Student: The target is an addiction module antidote protein from an unclassified Pseudomonas, possibly just one domain of it: MKVKEEFKPYDVLDYLDTPEDMAGYLDACLKEDQGDGVLVLKALGNIARAHGMTQISQDMGMDMDSLSKALSNEGNPDLETIMKVIKALGLKLHATT

The starting nanobody, numbered sequentially along the chain, is: QVQLVESGGGLVQAGGSLRLSCAASGNTSNFNIHGWYRQTPGSQRELVATIKSYYNAYAGNTNYVDSVKGRFTISGDNAKNTVYLQMSSLKPEDTAVYYCNLVEFSAGTLRGTSYWGQGTQVTVSS

A model of the two together, with the target as the first chain:
């Protein structure tokens, strides 16, 4: 985190430092998503870019171009890809009511 | 409309303690950065401490400027929607106006929206 800097502009990527930050950010996006997955896909893309797309590509066994396209705003990844990204980020999903 | 109200400032002897409070209202995002900044006349605002807030929790992921590490503690109370700065071992150089800050991140955006309180004066006499 850049504690000595002026906060203009505030970039969320600068605040995704720990697994807890990633989980908290993903959870916040899940709560705000309208059910179409647009915010969830954006969240996964932002988290992946904050933690290095190359490492995630290696962990998943997916080439960088395919991963970048899948996580773009124009991406339409299948559920298997989404679950693999979540696992590669070290995250787990839990359902609650 | 987000509003932030600081309290707890005042005059204290060197070596003393104060606890600042920042009550927030109107904030709706589930991913926020709360911070305390301070400013002396003629200077830019300086970050003092931050704490991250994720859906109903102040996680304890905190950061401090080096000059206050070990002396100041930032914390939060979800039930009161309030962030605190516990200041101990105060020094004359800690004299400043202290401002509460909130940065809200809307889901899926890269940019946060920043809100500020009115400030509370802390004066540390030798």
């Amino acid at each position: 985190m850049k504690v000595k800097e002026e906060f203009k502009p505030y970039d969320v990527l600068d605040y995704l430092d720990t697994p807890e930050d990633m989980a908290g950010y993903l959870d916040a996006c899940l709560k705000e998503d309208q059910g179409d997955g647009v915010l969830v896909l954006k969240a996964l893309g932002n988290i992946a870019r904050a933690h290095g797309m190359t490492q995630i590509s290696q962990d998943m066994g997916m080439d960088m171009d395919s991963l970048s396209k899948a996580l773009s705003n124009e991406g339409n990844p299948d559920l298997e890809t989404i679950m693999k990204v979540i696992k590669a980020l070290g995250l787990k999903l839990h359902a609650t009511t | 409309q987000v509003q932030l109200v600081e309290s707890g400032g005042g005059l204290v002897q060197a070596g003393g303690s104060l606890r600042l409070s920042c009550a927030a209202s109107g904030n709706t995002s589930n991913f926020n950065i709360h911070g305390w900044y301070r400013q002396t006349p003629g200077s830019q605002r300086e970050l003092v401490a931050t704490i991250k807030s994720y859906y109903n929790a102040y996680a304890g992921n905190t950061n401090y400027v080096d000059s206050v590490k070990g002396r100041f503690t930032i914390s939060g109370d979800n039930a009161k929607n309030t962030v605190y700065l516990q200041m101990s071992s105060l020094k004359p150089e800690d004299t400043a106006v202290y401002y509460c800050n909130l940065v809200e991140f809307s889901a899926g955006t890269l940019r946060g929206t920043s809100y500020w309180g009115q400030g509370t004066q802390v004066t540390v006499s030798s």

Tutor: All structures and outcomes here are computed predictions, untested by experiment.

Student: Any binding benefit from Tyr54Phe/Gly108Tyr/Leu110Thr?

Tutor: Yes, a predicted benefit, making this the running best. In CDR2, Phe54 gives up the hydrogen bond to target Asp21 and contact with Glu20, but still rests on Asp21 and Gly24. In CDR3, Tyr108 packs against target Leu39, which glycine only grazed. Thr110 keeps the backbone hydrogen bond to target Val12 and packs there instead of on Leu13 and Asn46. Covering Leu39 may help, though no mutation is tested alone.

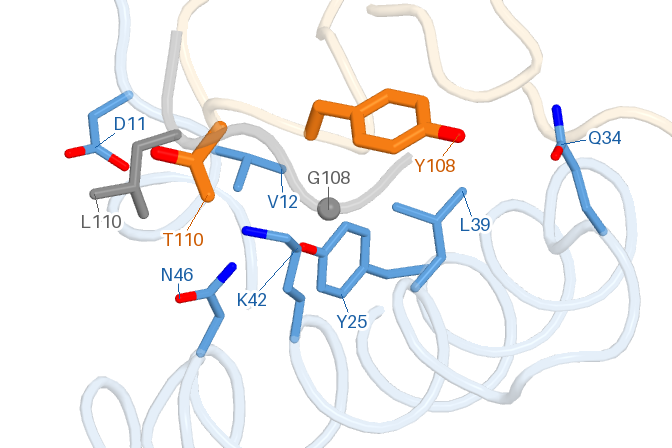
Leu110Thr and Gly108Tyr near target Val12, Leu39 and Asn46, with old side chains gray, new ones orange and target residues blue. Throughout, dashed lines are the polar contacts of just the one model drawn; a bond that most other predictions lack is treated as absent in the text.

Student: Is Asn30Asp/Tyr55Phe/Gly112Asp something I'd regret ordering?

Tutor: Probably; predicted binding gets far worse, with no reliable pose. Asn30 in CDR1 hydrogen-bonds to target Glu32, which could repel an aspartate. Tyr55 lies against target Ala28 and Lys31, while Gly112 pairs backbone to backbone with target Tyr10, where a side chain might not fit.

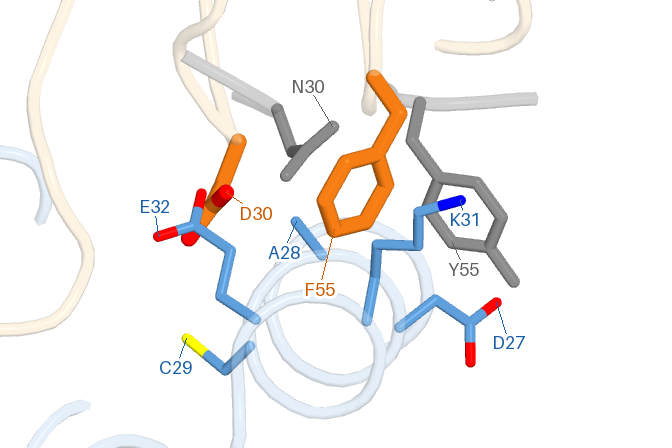
Tyr55Phe and Asn30Asp laid onto the earlier pose, near target Ala28, Lys31 and Glu32.

Student: Indicate whether Gly112Ala/Thr113Ser raises, lowers or preserves binding.

Tutor: It lowers predicted binding sharply, and the model cannot place the nanobody with confidence. Thr113 has no stable target contact, so I suspect Gly112 again. Its pairing with target Tyr10 may need glycine's small size or backbone freedom.

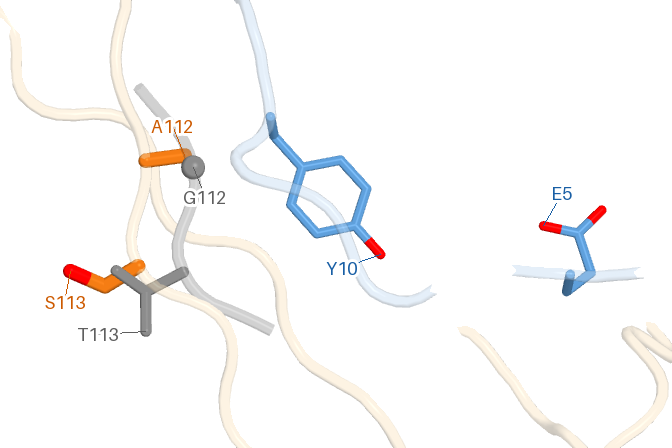
Gly112Ala and Thr113Ser with target Glu5 and Tyr10.

Student: Does Phe31Asn/Phe105Gly bring any benefit?

Tutor: None. It's a large predicted liability, leaving no trustworthy pose. Binder Phe31 covers target Val12, Leu16 and Tyr25, and binder Phe105 covers Tyr10, Asp11, Val12 and Tyr15. Removing both rings probably strips the cover from a largely hydrophobic patch.

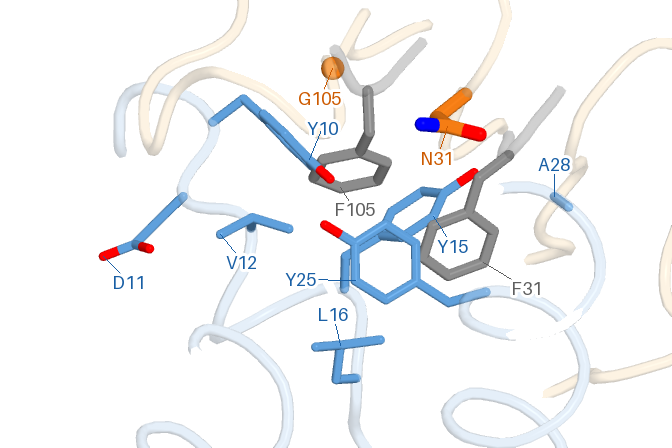
Phe31Asn and Phe105Gly among target Tyr10, Val12, Tyr15, Leu16 and Tyr25.

Student: Would I regret ordering Phe105Gly/Ser114Asp?

Tutor: Probably; modelled binding is far worse, and the pose is uncertain. Binder Ser114 only leans on target Tyr10, whereas Phe105 spans the surface from Tyr10 to Tyr15. Losing that ring looks the likelier cause, even with binder Phe31 intact.

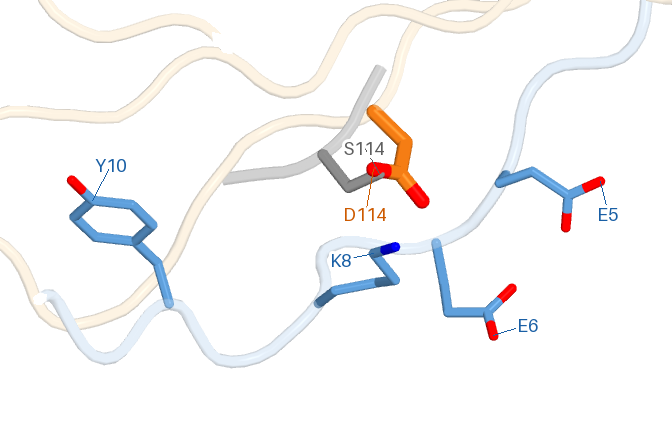
Ser114Asp near target Glu6, Lys8 and Tyr10.

Student: Does Tyr55Gly/Tyr108Glu raise, lower or preserve binding?

Tutor: It roughly preserves it in the prediction, so the running best stays. Gly55 loses tyrosine's packing on target Ala28 and just brushes Lys31. Glu108 still touches target Leu39 and adds a hydrogen bond, involving backbone, with Lys42. Either neither ring is essential, or gains offset losses.

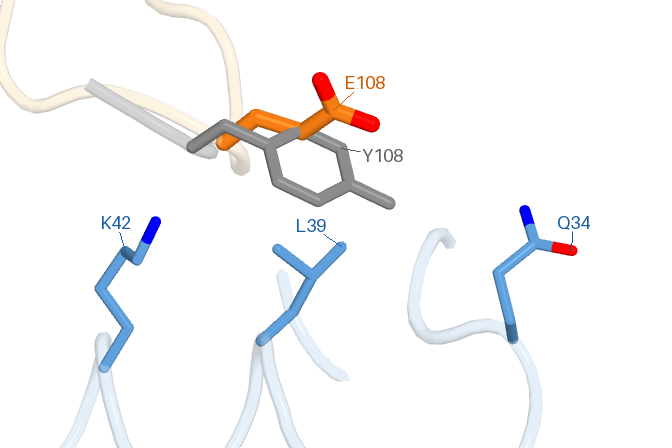
Tyr108Glu beside target Gln34, Leu39 and Lys42.

Student: Is there anything to gain from Phe54Tyr/Phe105Gln?

Tutor: No, it's a severe predicted liability, with no convincing pose. The starting design bound in the model with Tyr54, which points to Gln105. A flexible polar amide probably cannot replace a flat ring against target Tyr10, Val12 and Tyr15.

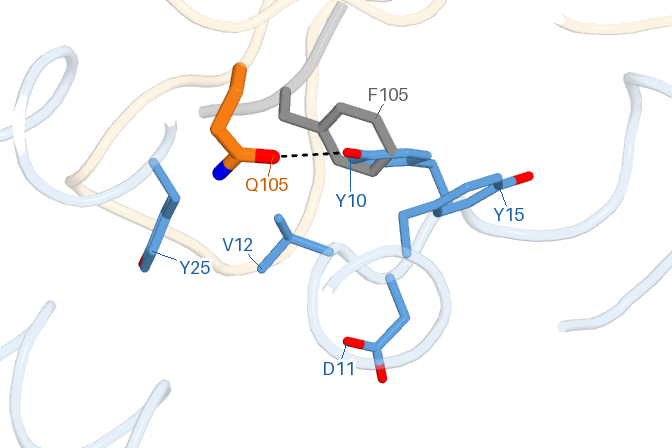
Phe105Gln with target Tyr10, Asp11, Val12 and Tyr15.

Student: Would Phe31Tyr/Thr113Asn be an order to regret?

Tutor: Probably; computed binding gets worse. Tyr31 keeps target Val12 and Tyr25 but loses Leu16, and binder Asn30 stops packing on target Glu32. Binder position 113 makes no lasting contact either way, so the added hydroxyl at 31 may fit poorly in these greasy surroundings.

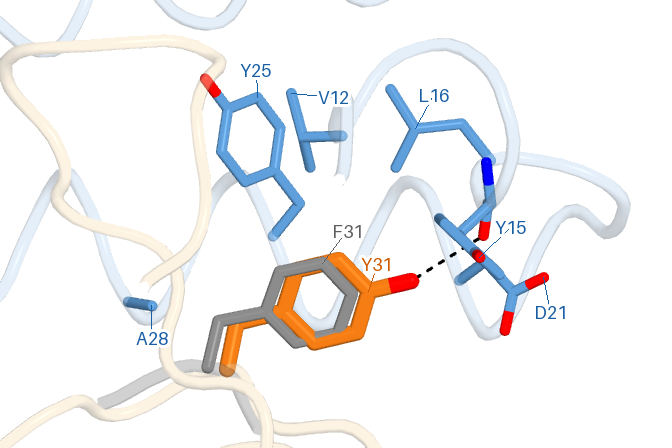
Phe31Tyr near target Val12, Leu16 and Tyr25.

Student: Tell me whether Asn30Val/Val103Ile raises, lowers or preserves binding.

Tutor: It raises predicted binding and becomes the running best. Val30 drops the hydrogen bond to target Glu32 but still packs on it and Ala28, and binder Tyr55 now hydrogen-bonds to Glu32. Ile103 stays on target Tyr10, while binder Phe31 gains Tyr15. Both mutations add nonpolar surface, which may give a snugger fit; their shares can't be separated.

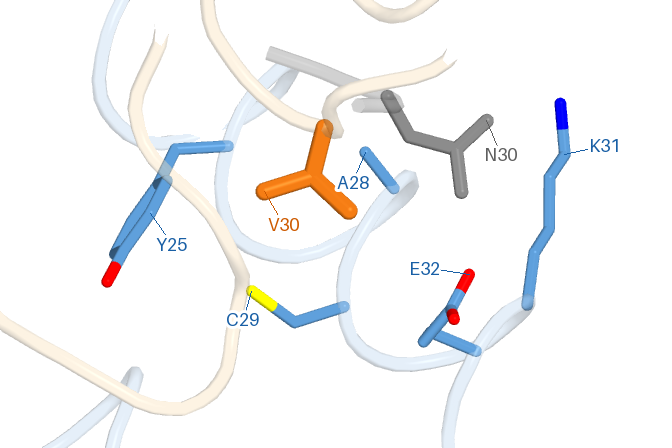
Asn30Val beside target Ala28, Cys29 and Glu32.

Student: Any benefit from Phe54Tyr/Ala107Gly?

Tutor: None; it's predicted to be a liability. Tyr54 regains the hydrogen bond to target Asp21 but loses phenylalanine's contact with Tyr25. Gly107 only skims target Glu32 and Leu39, where alanine's methyl packs, and binder Tyr55 loses its bond to Glu32. The restored hydrogen bond apparently doesn't compensate.

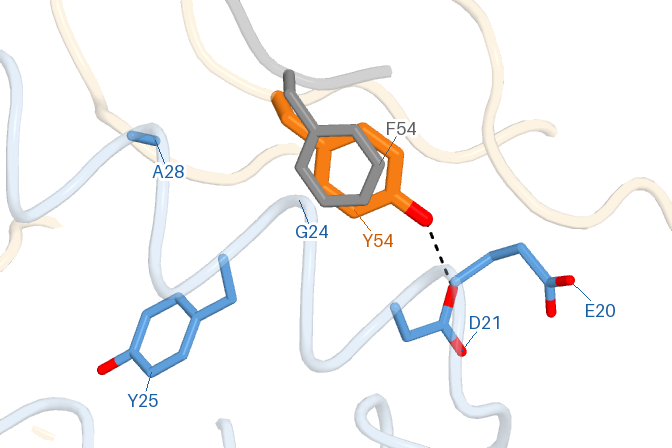
Phe54Tyr near target Asp21, Gly24 and Tyr25.

Student: Might I regret ordering Val30Leu/Phe54Ser?

Tutor: Probably; expected binding gets worse. Leu30 extends to target Lys31, but Ser54 keeps only target Gly24, giving up Asp21 and Tyr25. Binder Tyr55 also loses target Ala28 and its bond to Glu32. A glycine in a helix leaves a flat surface that a ring probably covers better than serine, though leucine's bulk could also be responsible.

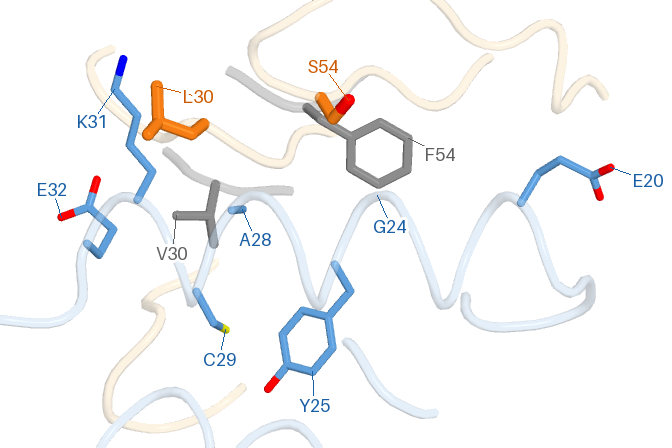
Val30Leu and Phe54Ser along target Gly24, Tyr25, Ala28, Lys31 and Glu32.

Student: Does Lys52Glu/Phe54Leu/Tyr55Asp raise, lower or preserve binding?

Tutor: It lowers it greatly in the model, leaving no dependable pose. Binder Lys52 forms salt bridges with target Asp17 and Asp21 and hydrogen-bonds to Tyr15's backbone, so glutamate likely turns attraction into repulsion. Leu54 also removes the ring over target Gly24, and Asp55 brings negative charge near target Glu32.

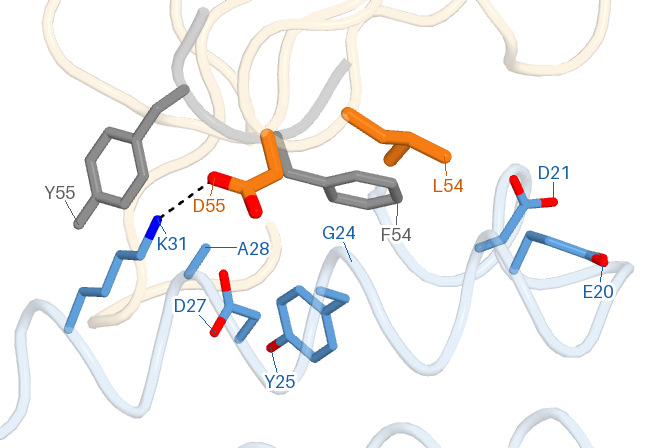
Phe54Leu and Tyr55Asp near target Asp21, Gly24, Ala28 and Lys31.

Student: Does binding benefit from Phe31Trp/Phe54Gln/Ile103Leu?

Tutor: No, it's a major predicted liability. Trp31 keeps target Val12 and Tyr25 but trades Tyr15 and Leu16 for Asp21 and Gly24, which binder Phe54 had covered. Gln54 holds no persistent contact, while Leu103 touches target Tyr10 and Tyr15. Tryptophan may be too large here, compounding the loss of the ring at 54.

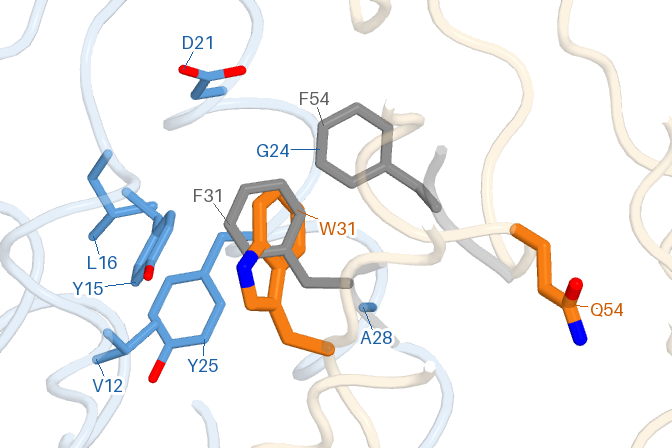
Phe31Trp and Phe54Gln among target Val12, Tyr15, Leu16, Asp21, Gly24 and Tyr25.

Student: Is Phe31Pro/Tyr55Arg/Tyr108Glu one I'd regret ordering?

Tutor: Probably; predicted binding is far worse, with no settled pose. Glu108 was tolerated earlier, which shifts suspicion to the others. Pro31 removes the ring from target Val12, Tyr15, Leu16 and Tyr25 and may distort CDR1. Arg55 would sit near both target Lys31 and Glu32, so its effect is unclear.

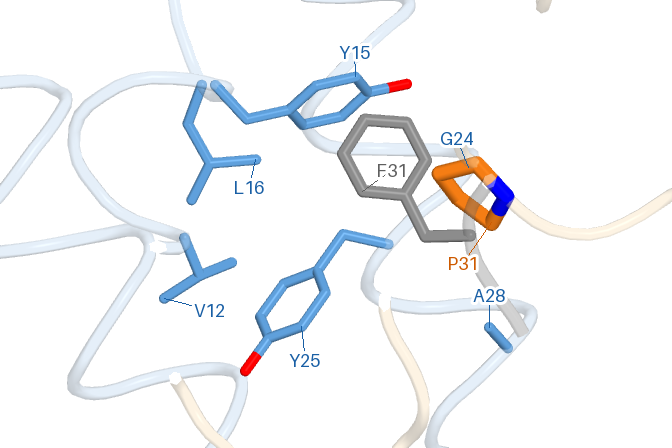
Phe31Pro with target Val12, Tyr15, Leu16 and Tyr25.

Student: Indicate whether Val30Ser/Tyr108Ser raises, lowers or preserves binding.

Tutor: It lowers computed binding. Ser30 keeps target Ala28 but swaps packing on Glu32 for a hydrogen bond. Ser108 leaves target Leu39 and makes a backbone-mediated hydrogen bond with Lys42. Binder Phe31 and Phe54 also lose target Tyr15 and Tyr25, respectively. The new polar contacts seem not to repay the lost packing.

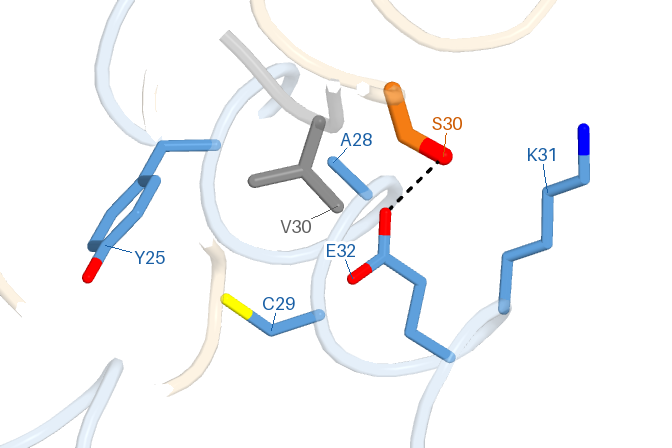
Val30Ser beside target Ala28, Cys29 and Glu32.

Student: Any binding benefit from Tyr55Met/Ser114Asp?

Tutor: Yes, a predicted benefit, and this is now the running best. Met55 loses tyrosine's hydrogen bonds but packs along target Ala28, Lys31 and Glu32, whose carbon stems may suit a flexible nonpolar chain. Asp114 adds a hydrogen bond to target Tyr10. Either could drive the gain, and it suggests Phe105Gly caused the earlier collapse with Asp114.

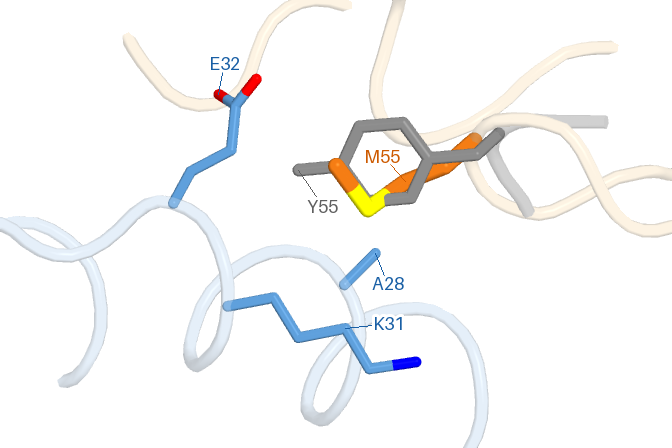
Tyr55Met against target Ala28, Lys31 and Glu32.

Student: Would I regret ordering Ile33Asn/Ile103Phe/Arg111Ser?

Tutor: Probably; modelled binding gets far worse, and no credible pose emerges. Binder Ile33 rests on target Tyr15, Ile103 on Tyr10 and Tyr15, and Arg111 on Pro9. Asn33 makes a nonpolar contact polar, Phe103 may crowd those tyrosines, and Ser111 shortens the reach to Pro9. Any of these could be responsible.

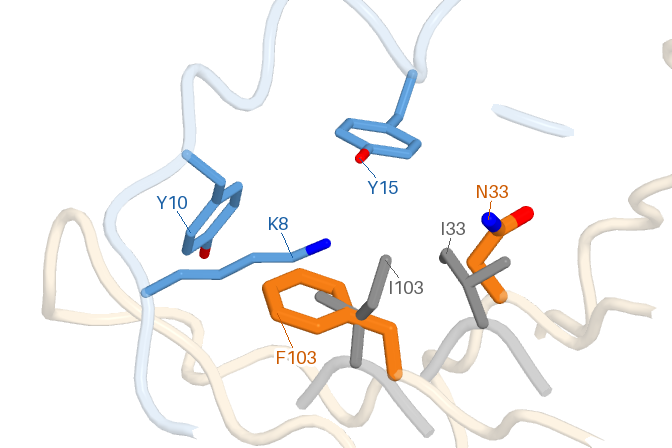
Ile103Phe and Ile33Asn near target Lys8, Tyr10 and Tyr15.

Student: Which design comes out best overall?

Tutor: The one carrying Asn30Val/Tyr54Phe/Tyr55Met/Val103Ile/Gly108Tyr/Leu110Thr/Ser114Asp. It is predicted to bind far better than the start, with moderate confidence in the interface: QVQLVESGGGLVQAGGSLRLSCAASGNTSVFNIHGWYRQTPGSQRELVATIKSFMNAYAGNTNYVDSVKGRFTISGDNAKNTVYLQMSSLKPEDTAVYYCNLIEFSAYTTRGTDYWGQGTQVTVSS

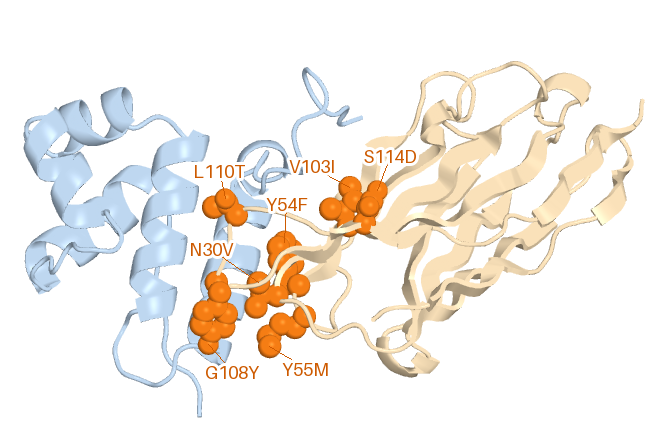
The final complex, with the target pale blue, the binder pale orange and side chains that differ from the start as orange spheres.

Student: So what does this target want from a binder?

Tutor: The predictions favor nonpolar cover over target Tyr10, Val12, Tyr15, Leu16 and Tyr25, supplied by binder Phe31 and Phe105, with Ile33 and Ile103 alongside. Along the target helix from Asp21 to Glu32, they favor binder Phe54, a compact Val30 and a flexible Met55. Binder Ala107 and Tyr108 cover target Leu39, though glutamate at 108 seems tolerable.

The favored polar anchors are binder Lys52 against target Asp17 and Asp21, Asn61 bonding to Asp21, and Asp114 bonding to Tyr10. Binder Thr110 and Gly112 pair with the backbone of target Val12 and Tyr10.

Since every candidate combines mutations, individual roles remain inferences. Still, the predictions argue against replacing binder Phe31 or Phe105, adding a side chain at 112, placing acids opposite the target's acids, or trading good packing for a small polar residue's hydrogen bond.